# A nanobody against a flagellar brake protein

The target is a flagellar brake protein from Bacillaceae: MIRIQRREYVRVDTTLDVAVHPLENEFLPFSAVTADISAGGAAILIPNSTQLSQDQELVIWFSLPFQDENIDYIKVEAKILRLIPAENVRFYKVPLQFKNIDELTRQKLIRFCFQQQIQMRRKGLMAE

The starting nanobody, numbered sequentially along its chain: EVQLVESGGGLVQAGGSLRLSCVASGINAGLNLAAWYRQPPGNERDWVATIFGDLTDYADSVKGRFTVSRDNAKNTLYLQMNSLEPEDTATYYCWDGLRNIWGQGTLVTVSS

Predicted starting complex, target first:
Amino acid sequence: MIRIQRREYVRVDTTLDVAVHPLENEFLPFSAVTADISAGGAAILIPNSTQLSQDQELVIWFSLPFQDENIDYIKVEAKILRLIPAENVRFYKVPLQFKNIDELTRQKLIRFCFQQQIQMRRKGLMAE
Amino acid sequence: EVQLVESGGGLVQAGGSLRLSCVASGINAGLNLAAWYRQPPGNERDWVATIFGDLTDYADSVKGRFTVSRDNAKNTLYLQMNSLEPEDTATYYCWDGLRNIWGQGTLVTVSS
Repeated sequence: MIRIQRREYVRVDTTLDVAVHPLENEFLPFSAVTADISAGGAAILIPNSTQLSQDQELVIWFSLPFQDENIDYIKVEAKILRLIPAENVRFYKVPLQFKNIDELTRQKLIRFCFQQQIQMRRKGLMAE
Repeated sequence: EVQLVESGGGLVQAGGSLRLSCVASGINAGLNLAAWYRQPPGNERDWVATIFGDLTDYADSVKGRFTVSRDNAKNTLYLQMNSLEPEDTATYYCWDGLRNIWGQGTLVTVSS
């Protein structure tokens, strides 16, 4: 029994453009943005008119821009954990759990999230 | 604003080949994340292939026969279709995945 799954990856609040694809042509693809991301998942913002549901699987495509101008391109399968009404009632915040992720892709995400966390800490220290 | 225009469709015999083009025009018209979809007569629109940076992926039904590619200098997405089968008959659409815009489609008919 898994009572609570603790987060084992750094999660950062960052906005990345994503393309959302169906796993088996259940819906037409659309564009969305992240609210946050980690090497284990992401939360995306989707319009409340979208007919998606909990436990539905999909594919997302996005890029990870690094400070050295390198860009990693990511394709990953994901499962919808739940649909949470956002403060703007026109959108849902949709936490996703990444599925079947290979180790190379996971390491790209880990590196990106670590770099973002460091950047946020440096900006916070300078603001003081 | 960006507009997508597909071309290269037509009638071809089974076993033949066609190359489709999708030209993006407008300010900042580069195609970074782009896909081909197709809609067979009387059916829903099905995914065919996606290109994004150095990543490509294909529907199982077209793997080994179709190749997606891009010419960034011309803002053009290509779909090379080889070993065509009657089941490939459809209107083929280009999709810009970051801007969420579609072209108007080009009809491919594969005859026996």

Every structure and outcome here is a computational prediction, and none has been tested in the laboratory.

## CDR2 and the flanking loops

Q: What happens when the nanobody takes G53I in CDR2 and N100H in CDR3?

A: Computed binding goes down sharply. The binder's G53 only grazes target Y73, while its N100 skims target P29, F30 and S31. With both enlarged, the nanobody cannot be placed reliably on the target, and neither substitution can be singled out as the cause. The starting sequence remains the working design.

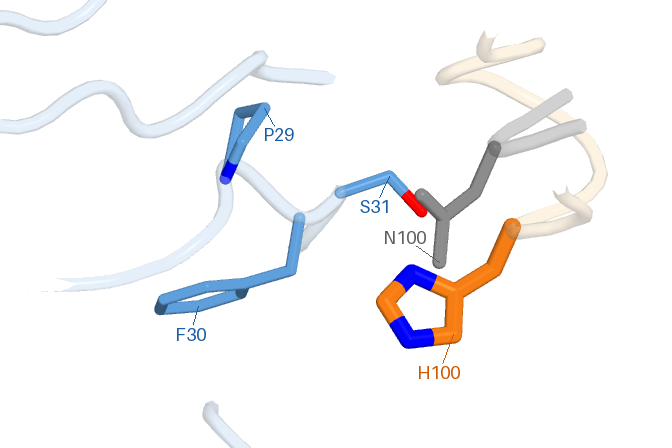
N100H beside target P29, F30 and S31, with the old side chain in gray, the new one in orange and the target's residues in blue. Throughout, dashed lines are the polar contacts of just the one model drawn; the text counts only contacts that most of the models share.

Q: What does G53P do by itself?

A: The predicted effect is negative. Proline rests against target Y73, as the neighboring binder residue D54 now does too, and the binder's N100 gains a backbone hydrogen bond to target S31. However, the binder's F52 loses contact with target S63. Proline restricts a backbone that glycine leaves free, so it may distort CDR2 even while adding contacts. Glycine stays.

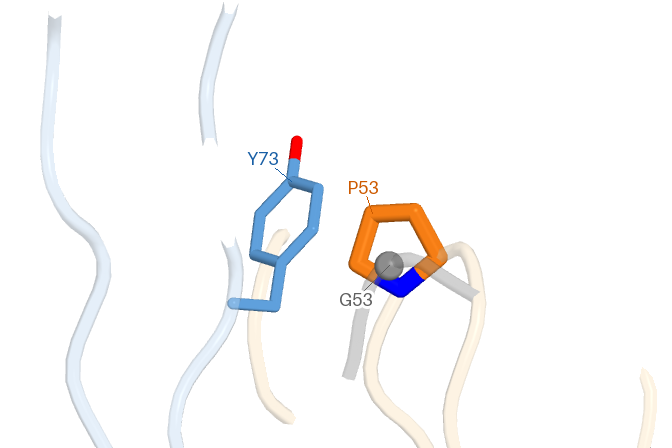
G53P beside target Y73.

Q: How do two phenylalanines in CDR2, L55F and D57F, fare?

A: The pair is computed to be strongly unfavorable and is dropped. The binder's L55 lies against target W61, Y73, I74 and K75, and its D57 touches W61 and forms a salt bridge with K75. The new design has no dependable binding geometry. Losing the charge could be responsible, as could crowding two rings into this patch.

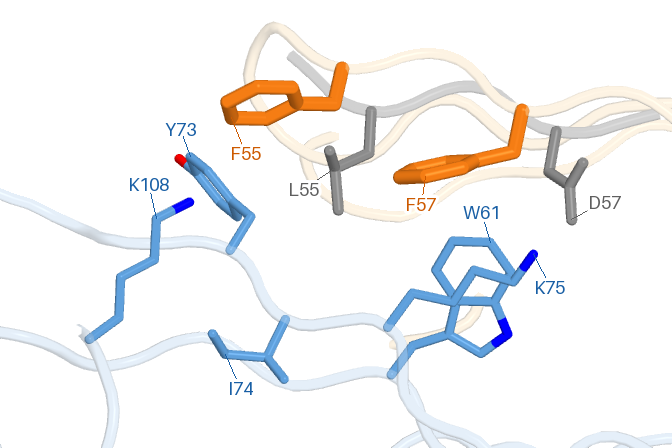
L55F and D57F with target W61, Y73, I74, K75 and K108.

Q: And a flexible hydrophobic residue at one of those positions, D57M?

A: Computed binding goes down. Methionine keeps the contact with target W61 and reaches target H21, but cannot form the salt bridge. Elsewhere, the binder's N32 gains a hydrogen bond to target Y73, while its L33, W47 and W95 lose interactions with target W61, N25 and A19, respectively. The charge pair may help hold the nanobody in position, and the working design keeps D57.

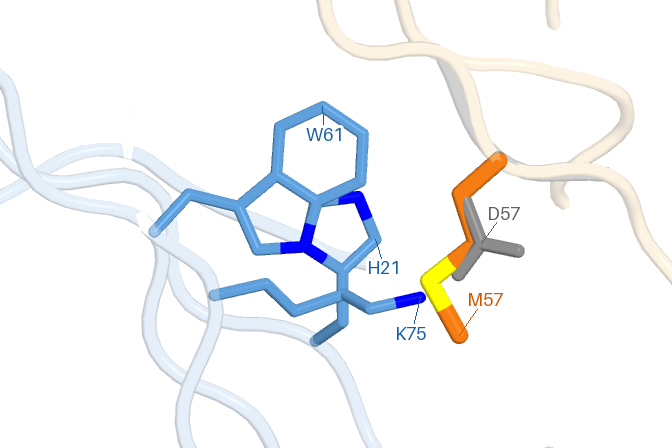
D57M with target H21, W61 and K75, the old binder overlaid on the new pose.

Q: What comes of putting a positive charge in CDR2 with L55K?

A: The predicted effect is negative, so leucine is retained. Lysine still lies along target W61, Y73 and K75 but no longer meets I74. The binder's L33 also leaves target W61, although its W102 picks up target L28. Lysine probably imitates leucine's packing only in part, while bringing a like charge near target K75.

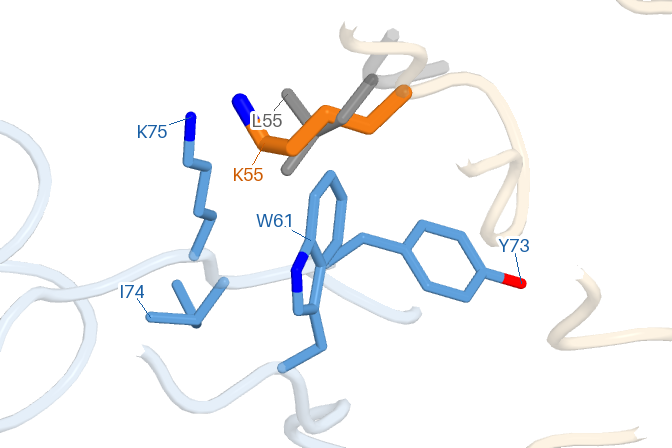
L55K with target W61, Y73, I74 and K75.

Q: What about L55R, together with G97P in CDR3?

A: Computed binding goes far down, and both are discarded. No reliable complex emerges, so only the old contacts offer clues. Arginine replaces the packed leucine with a positive charge beside target K75. The binder's G97 makes a backbone hydrogen bond to target S31, which proline, rigid and lacking an amide hydrogen, could disrupt. Either change, or both, may matter.

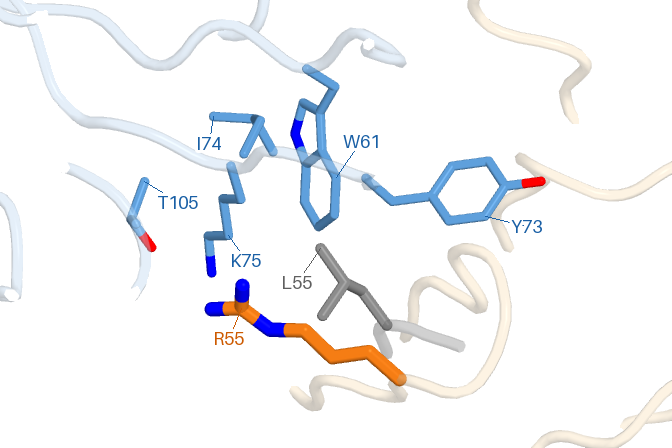
L55R with target W61, Y73, I74, K75 and T105.

Q: How does CDR2 respond to an extra acidic residue, G53D?

A: This substitution is computed to be highly unfavorable and is not kept. Aspartate presses against target Y73, which glycine only brushes, and no other contact changes. The contacts do not explain so large a decline. Partly burying a carboxylate, or giving up glycine's backbone freedom, might contribute.

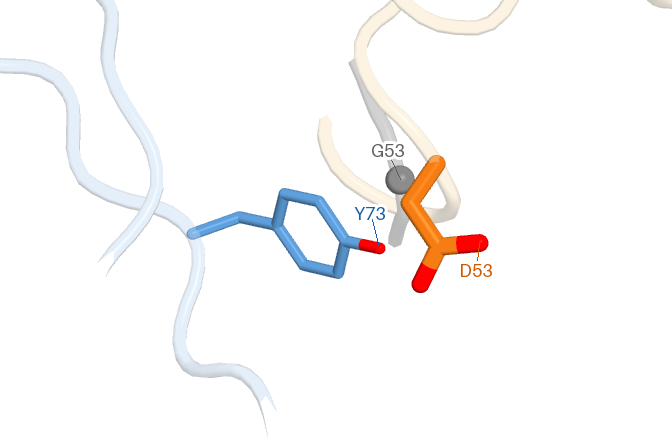
G53D beside target Y73.

Q: What follows from T50K, at the start of CDR2?

A: The predicted effect is strongly negative. The binder's short T50 sits against target W61, and with lysine there the nanobody has no convincing placement. A long, charged side chain may find neither room nor enough water beside that ring. Threonine stays.

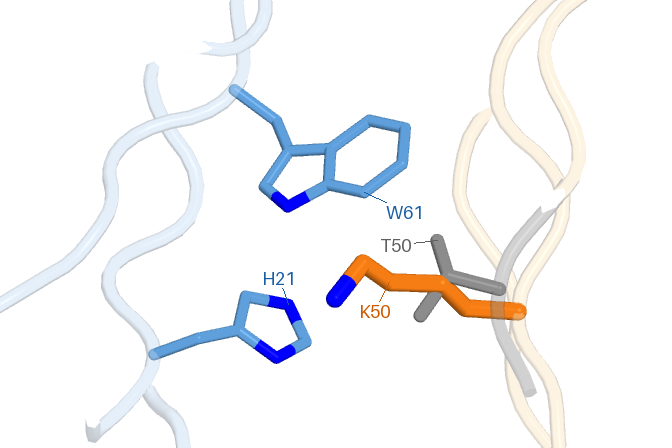
T50K with target H21 and W61.

Q: What if the binder's position 57 takes a polar aromatic residue, D57Y?

A: Computed binding goes down steeply, and the design is set aside. Tyrosine cannot reproduce aspartate's salt bridge to target K75, and it needs more room next to target W61. The complex is too uncertain to inspect, but this result and D57M together suggest that a larger neutral side chain is a poor exchange for the charge.

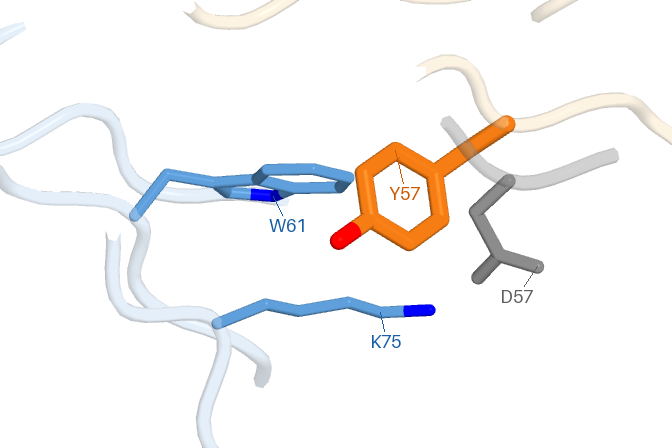
D57Y with target W61 and K75.

Q: Over in CDR3, what does N100M do?

A: It is computed to be very unfavorable, so asparagine remains. The binder's N100 makes only glancing contact with target P29, F30 and S31, yet methionine leaves the nanobody without a trustworthy placement. Such light contacts do not account for the result. Asparagine may instead help shape its own loop.

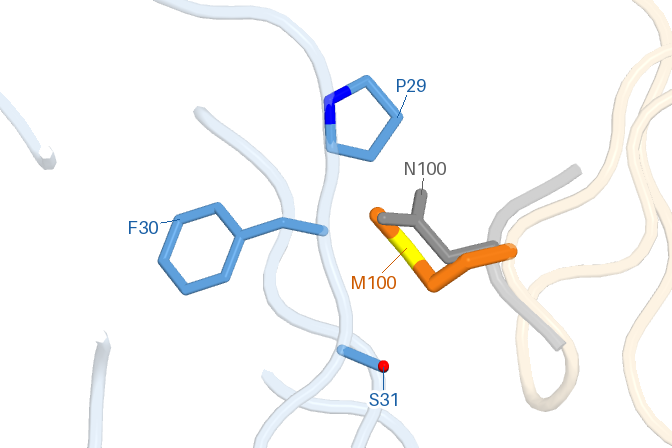
N100M beside target P29, F30 and S31.

Q: What happens if one CDR2 side chain grows and another disappears, with F52W and D57G?

A: Computed binding goes down, and neither is adopted. Tryptophan covers the same target residues as phenylalanine: W61, F62, S63 and Y73. Glycine hardly reaches target W61 and gives up the salt bridge to target K75. That loss is a plausible cause, although this design does not separate the two substitutions.

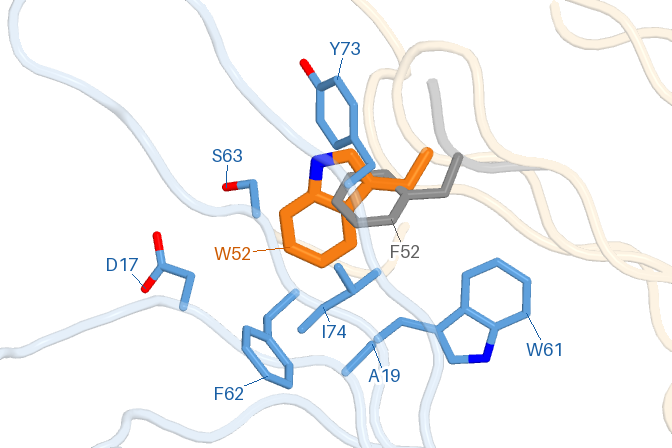
F52W with target D17, A19, W61, F62, S63, Y73 and I74.

## CDR1 and CDR2 around target Y73 and W61

Q: How does an aromatic ring in CDR1, N32F, fare?

A: The predicted effect is large and negative. The binder's N32 sits at the fringe of the interface, just reaching target Y73. Phenylalanine could in principle stack with that tyrosine, but no well-defined complex results. The ring may crowd the loops instead, and asparagine is kept.

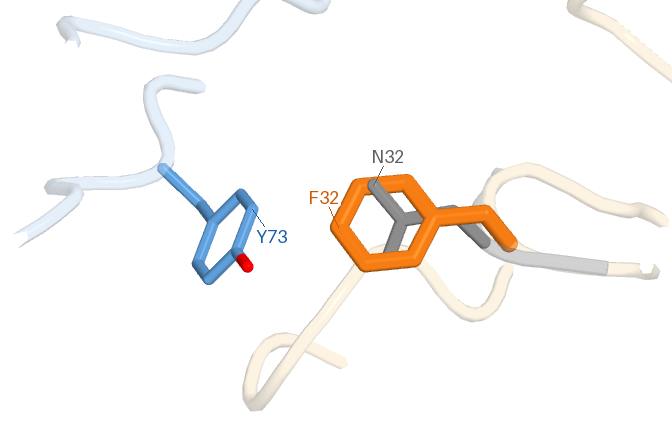
N32F beside target Y73.

Q: Back in CDR2, what about the long, pliable side chain of G53M?

A: Computed binding goes down a long way, and the working design is unchanged. Where glycine lightly meets target Y73, methionine yields no reliable arrangement at all. Proline, aspartate and methionine have little chemistry in common, which suggests that the loop depends on glycine's compactness or its unusual range of backbone angles.

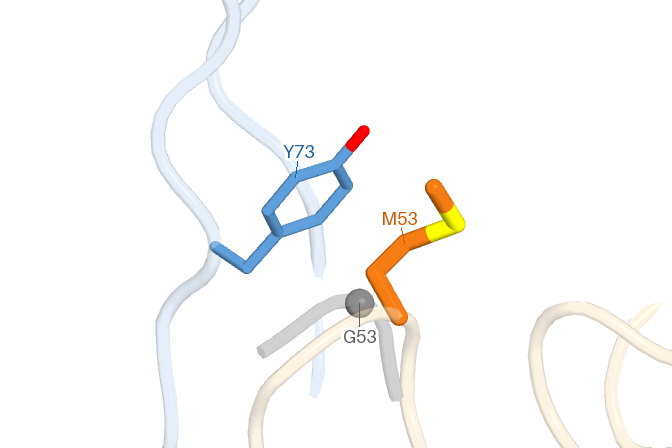
G53M beside target Y73.

Q: What is the effect of L33P in CDR1 together with R99K in CDR3?

A: Computed binding goes up, and both enter the working design. Proline keeps leucine's contact with target A19 and gives up target W61. Lysine, like arginine before it, only skims target S31, but the binder's adjacent L98 gains a backbone hydrogen bond to that serine. A stiffer CDR1 or a better-seated CDR3 could explain the gain, and neither substitution can be credited alone.

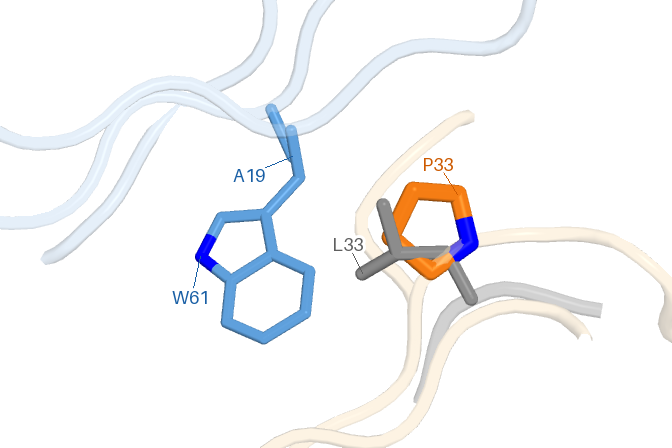
L33P with target A19 and W61.

Q: What does T56Y do, between the binder's L55 and D57 in CDR2?

A: It is computed to be favorable and is carried forward. Threonine and tyrosine both make only marginal contact with target W61, and nothing changes elsewhere, so the contacts leave the gain unexplained. An influence on the shape of CDR2 is one possibility.

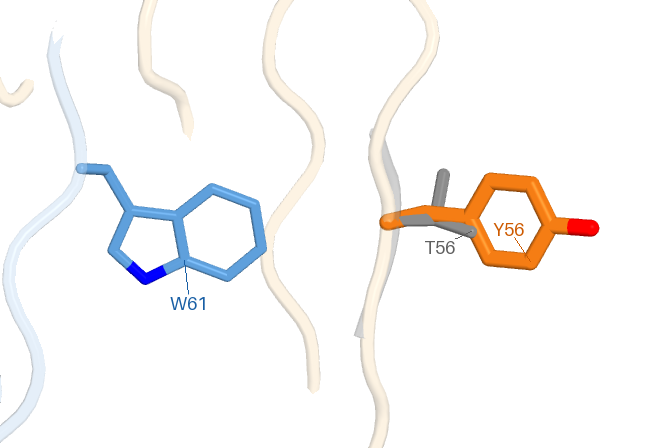
T56Y beside target W61.

## CDR3 along target S31

Q: What happens when CDR3 trades a glycine for a branched residue, G97T?

A: The predicted effect is strongly negative, and glycine stays. Threonine meets target A19 but loses the backbone hydrogen bond to target S31. The binder's L98 gains contacts with target V18 and A19, while in the framework Y37 loses both its hydrogen bond and its packing with target H21, and R45 leaves target L28. The added side chain seems to shift the nanobody at the expense of its framework contacts.

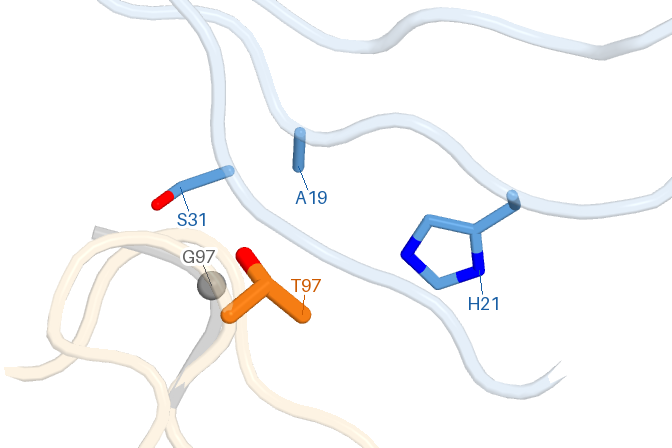
G97T with target A19, H21 and S31.

Q: And one position along, swapping leucine for its isomer with L98I?

A: Computed binding goes up, so isoleucine joins the working design. Both side chains lie against target D17, but isoleucine also makes a backbone hydrogen bond to target S31. Leucine shows that bond in an earlier design and lacks it in the one being compared. Branching close to the backbone favors an extended chain, which may steady this pairing with the target's strand.

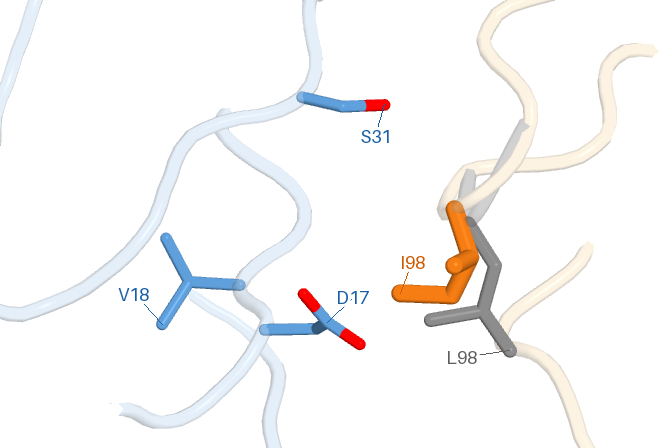
L98I with target D17, V18 and S31.

## CDR2 opposite target Y73 and K75

Q: What do G53R and D57S do together in CDR2?

A: The combination is computed to be highly unfavorable and is dropped. Unlike glycine, arginine lies against target Y73 and hydrogen bonds to it, and the binder's N100 gains contact with target F30. Serine still touches target W61, but offers target K75 only a hydrogen bond in place of aspartate's packing and salt bridge. The new contacts apparently do not repay what the two original residues provide.

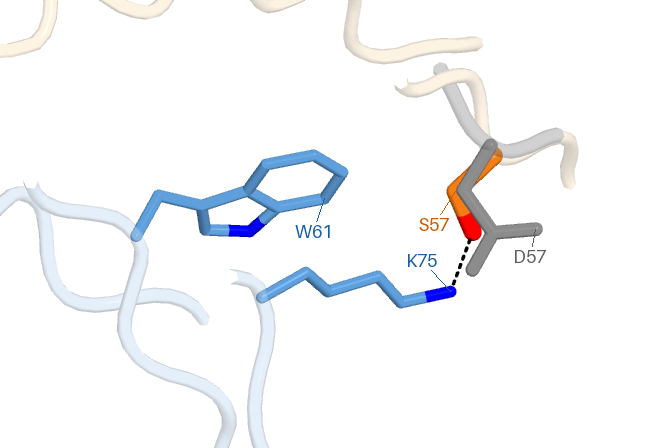
D57S with target W61 and K75.

Q: What does G53R do with the binder's D57 left in place?

A: Computed binding goes down, though less than with the pair, and glycine is retained. Arginine again packs and hydrogen bonds with target Y73, while the binder's T50 and N100 gain contacts with target H21 and S31, respectively. These gains do not explain a decline, which again points to a need for glycine itself. Since this design differs from the previous one only at position 57, the comparison also supports aspartate over serine there.

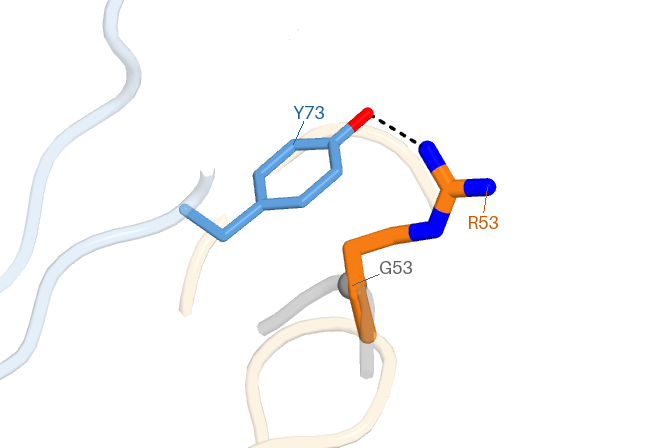
G53R beside target Y73.

## The whole interface

The best design carries L33P, T56Y, L98I and R99K, and its computed binding is far above that of the starting nanobody, with a confidently predicted interface.

Its sequence is: EVQLVESGGGLVQAGGSLRLSCVASGINAGLNPAAWYRQPPGNERDWVATIFGDLYDYADSVKGRFTVSRDNAKNTLYLQMNSLEPEDTATYYCWDGIKNIWGQGTLVTVSS

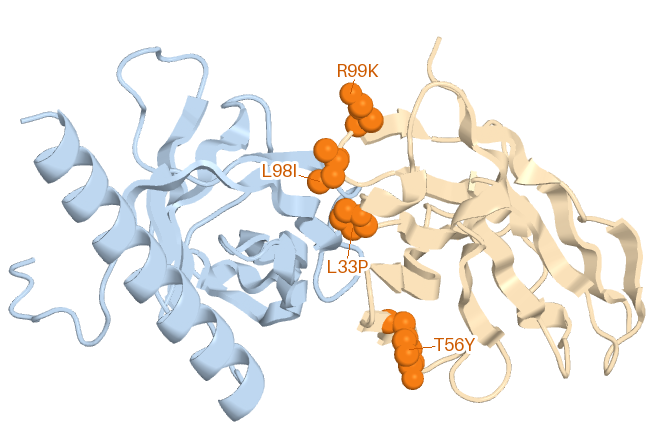
The final complex, with the target in pale blue, the binder in pale orange and the side chains that differ from the start as orange spheres.

The predictions favor a binder that covers the target's strands around W61 and Y73 with CDR2. That calls for a short residue at T50, an aromatic ring at F52, an aliphatic side chain at L55 against target Y73, I74 and K75, and a negative charge at D57 to pair with that lysine.

In CDR3, they favor backbone hydrogen bonds to target S31 from glycine at 97 and isoleucine at 98, with the large ring of W95 across target A19, H21, P29 and F30. The framework completes the surface: the binder's Y37 meets target H21 and P29, its W102 target P29, its R45 target L28, and its D46 and W47 target N25. These framework residues and W95 are never varied, so their importance rests on modelled contacts alone. The binder's P33, against target A19, is favored jointly with K99, and its Y56 is favored despite little direct contact.

The predictions argue against replacing the binder's G53, G97 or D57, against positive charges at its positions 50 and 55, and against bulky hydrophobic residues at 32 and 100. On this target, they favor keeping those two glycines and the salt bridge over adding contacts at their expense.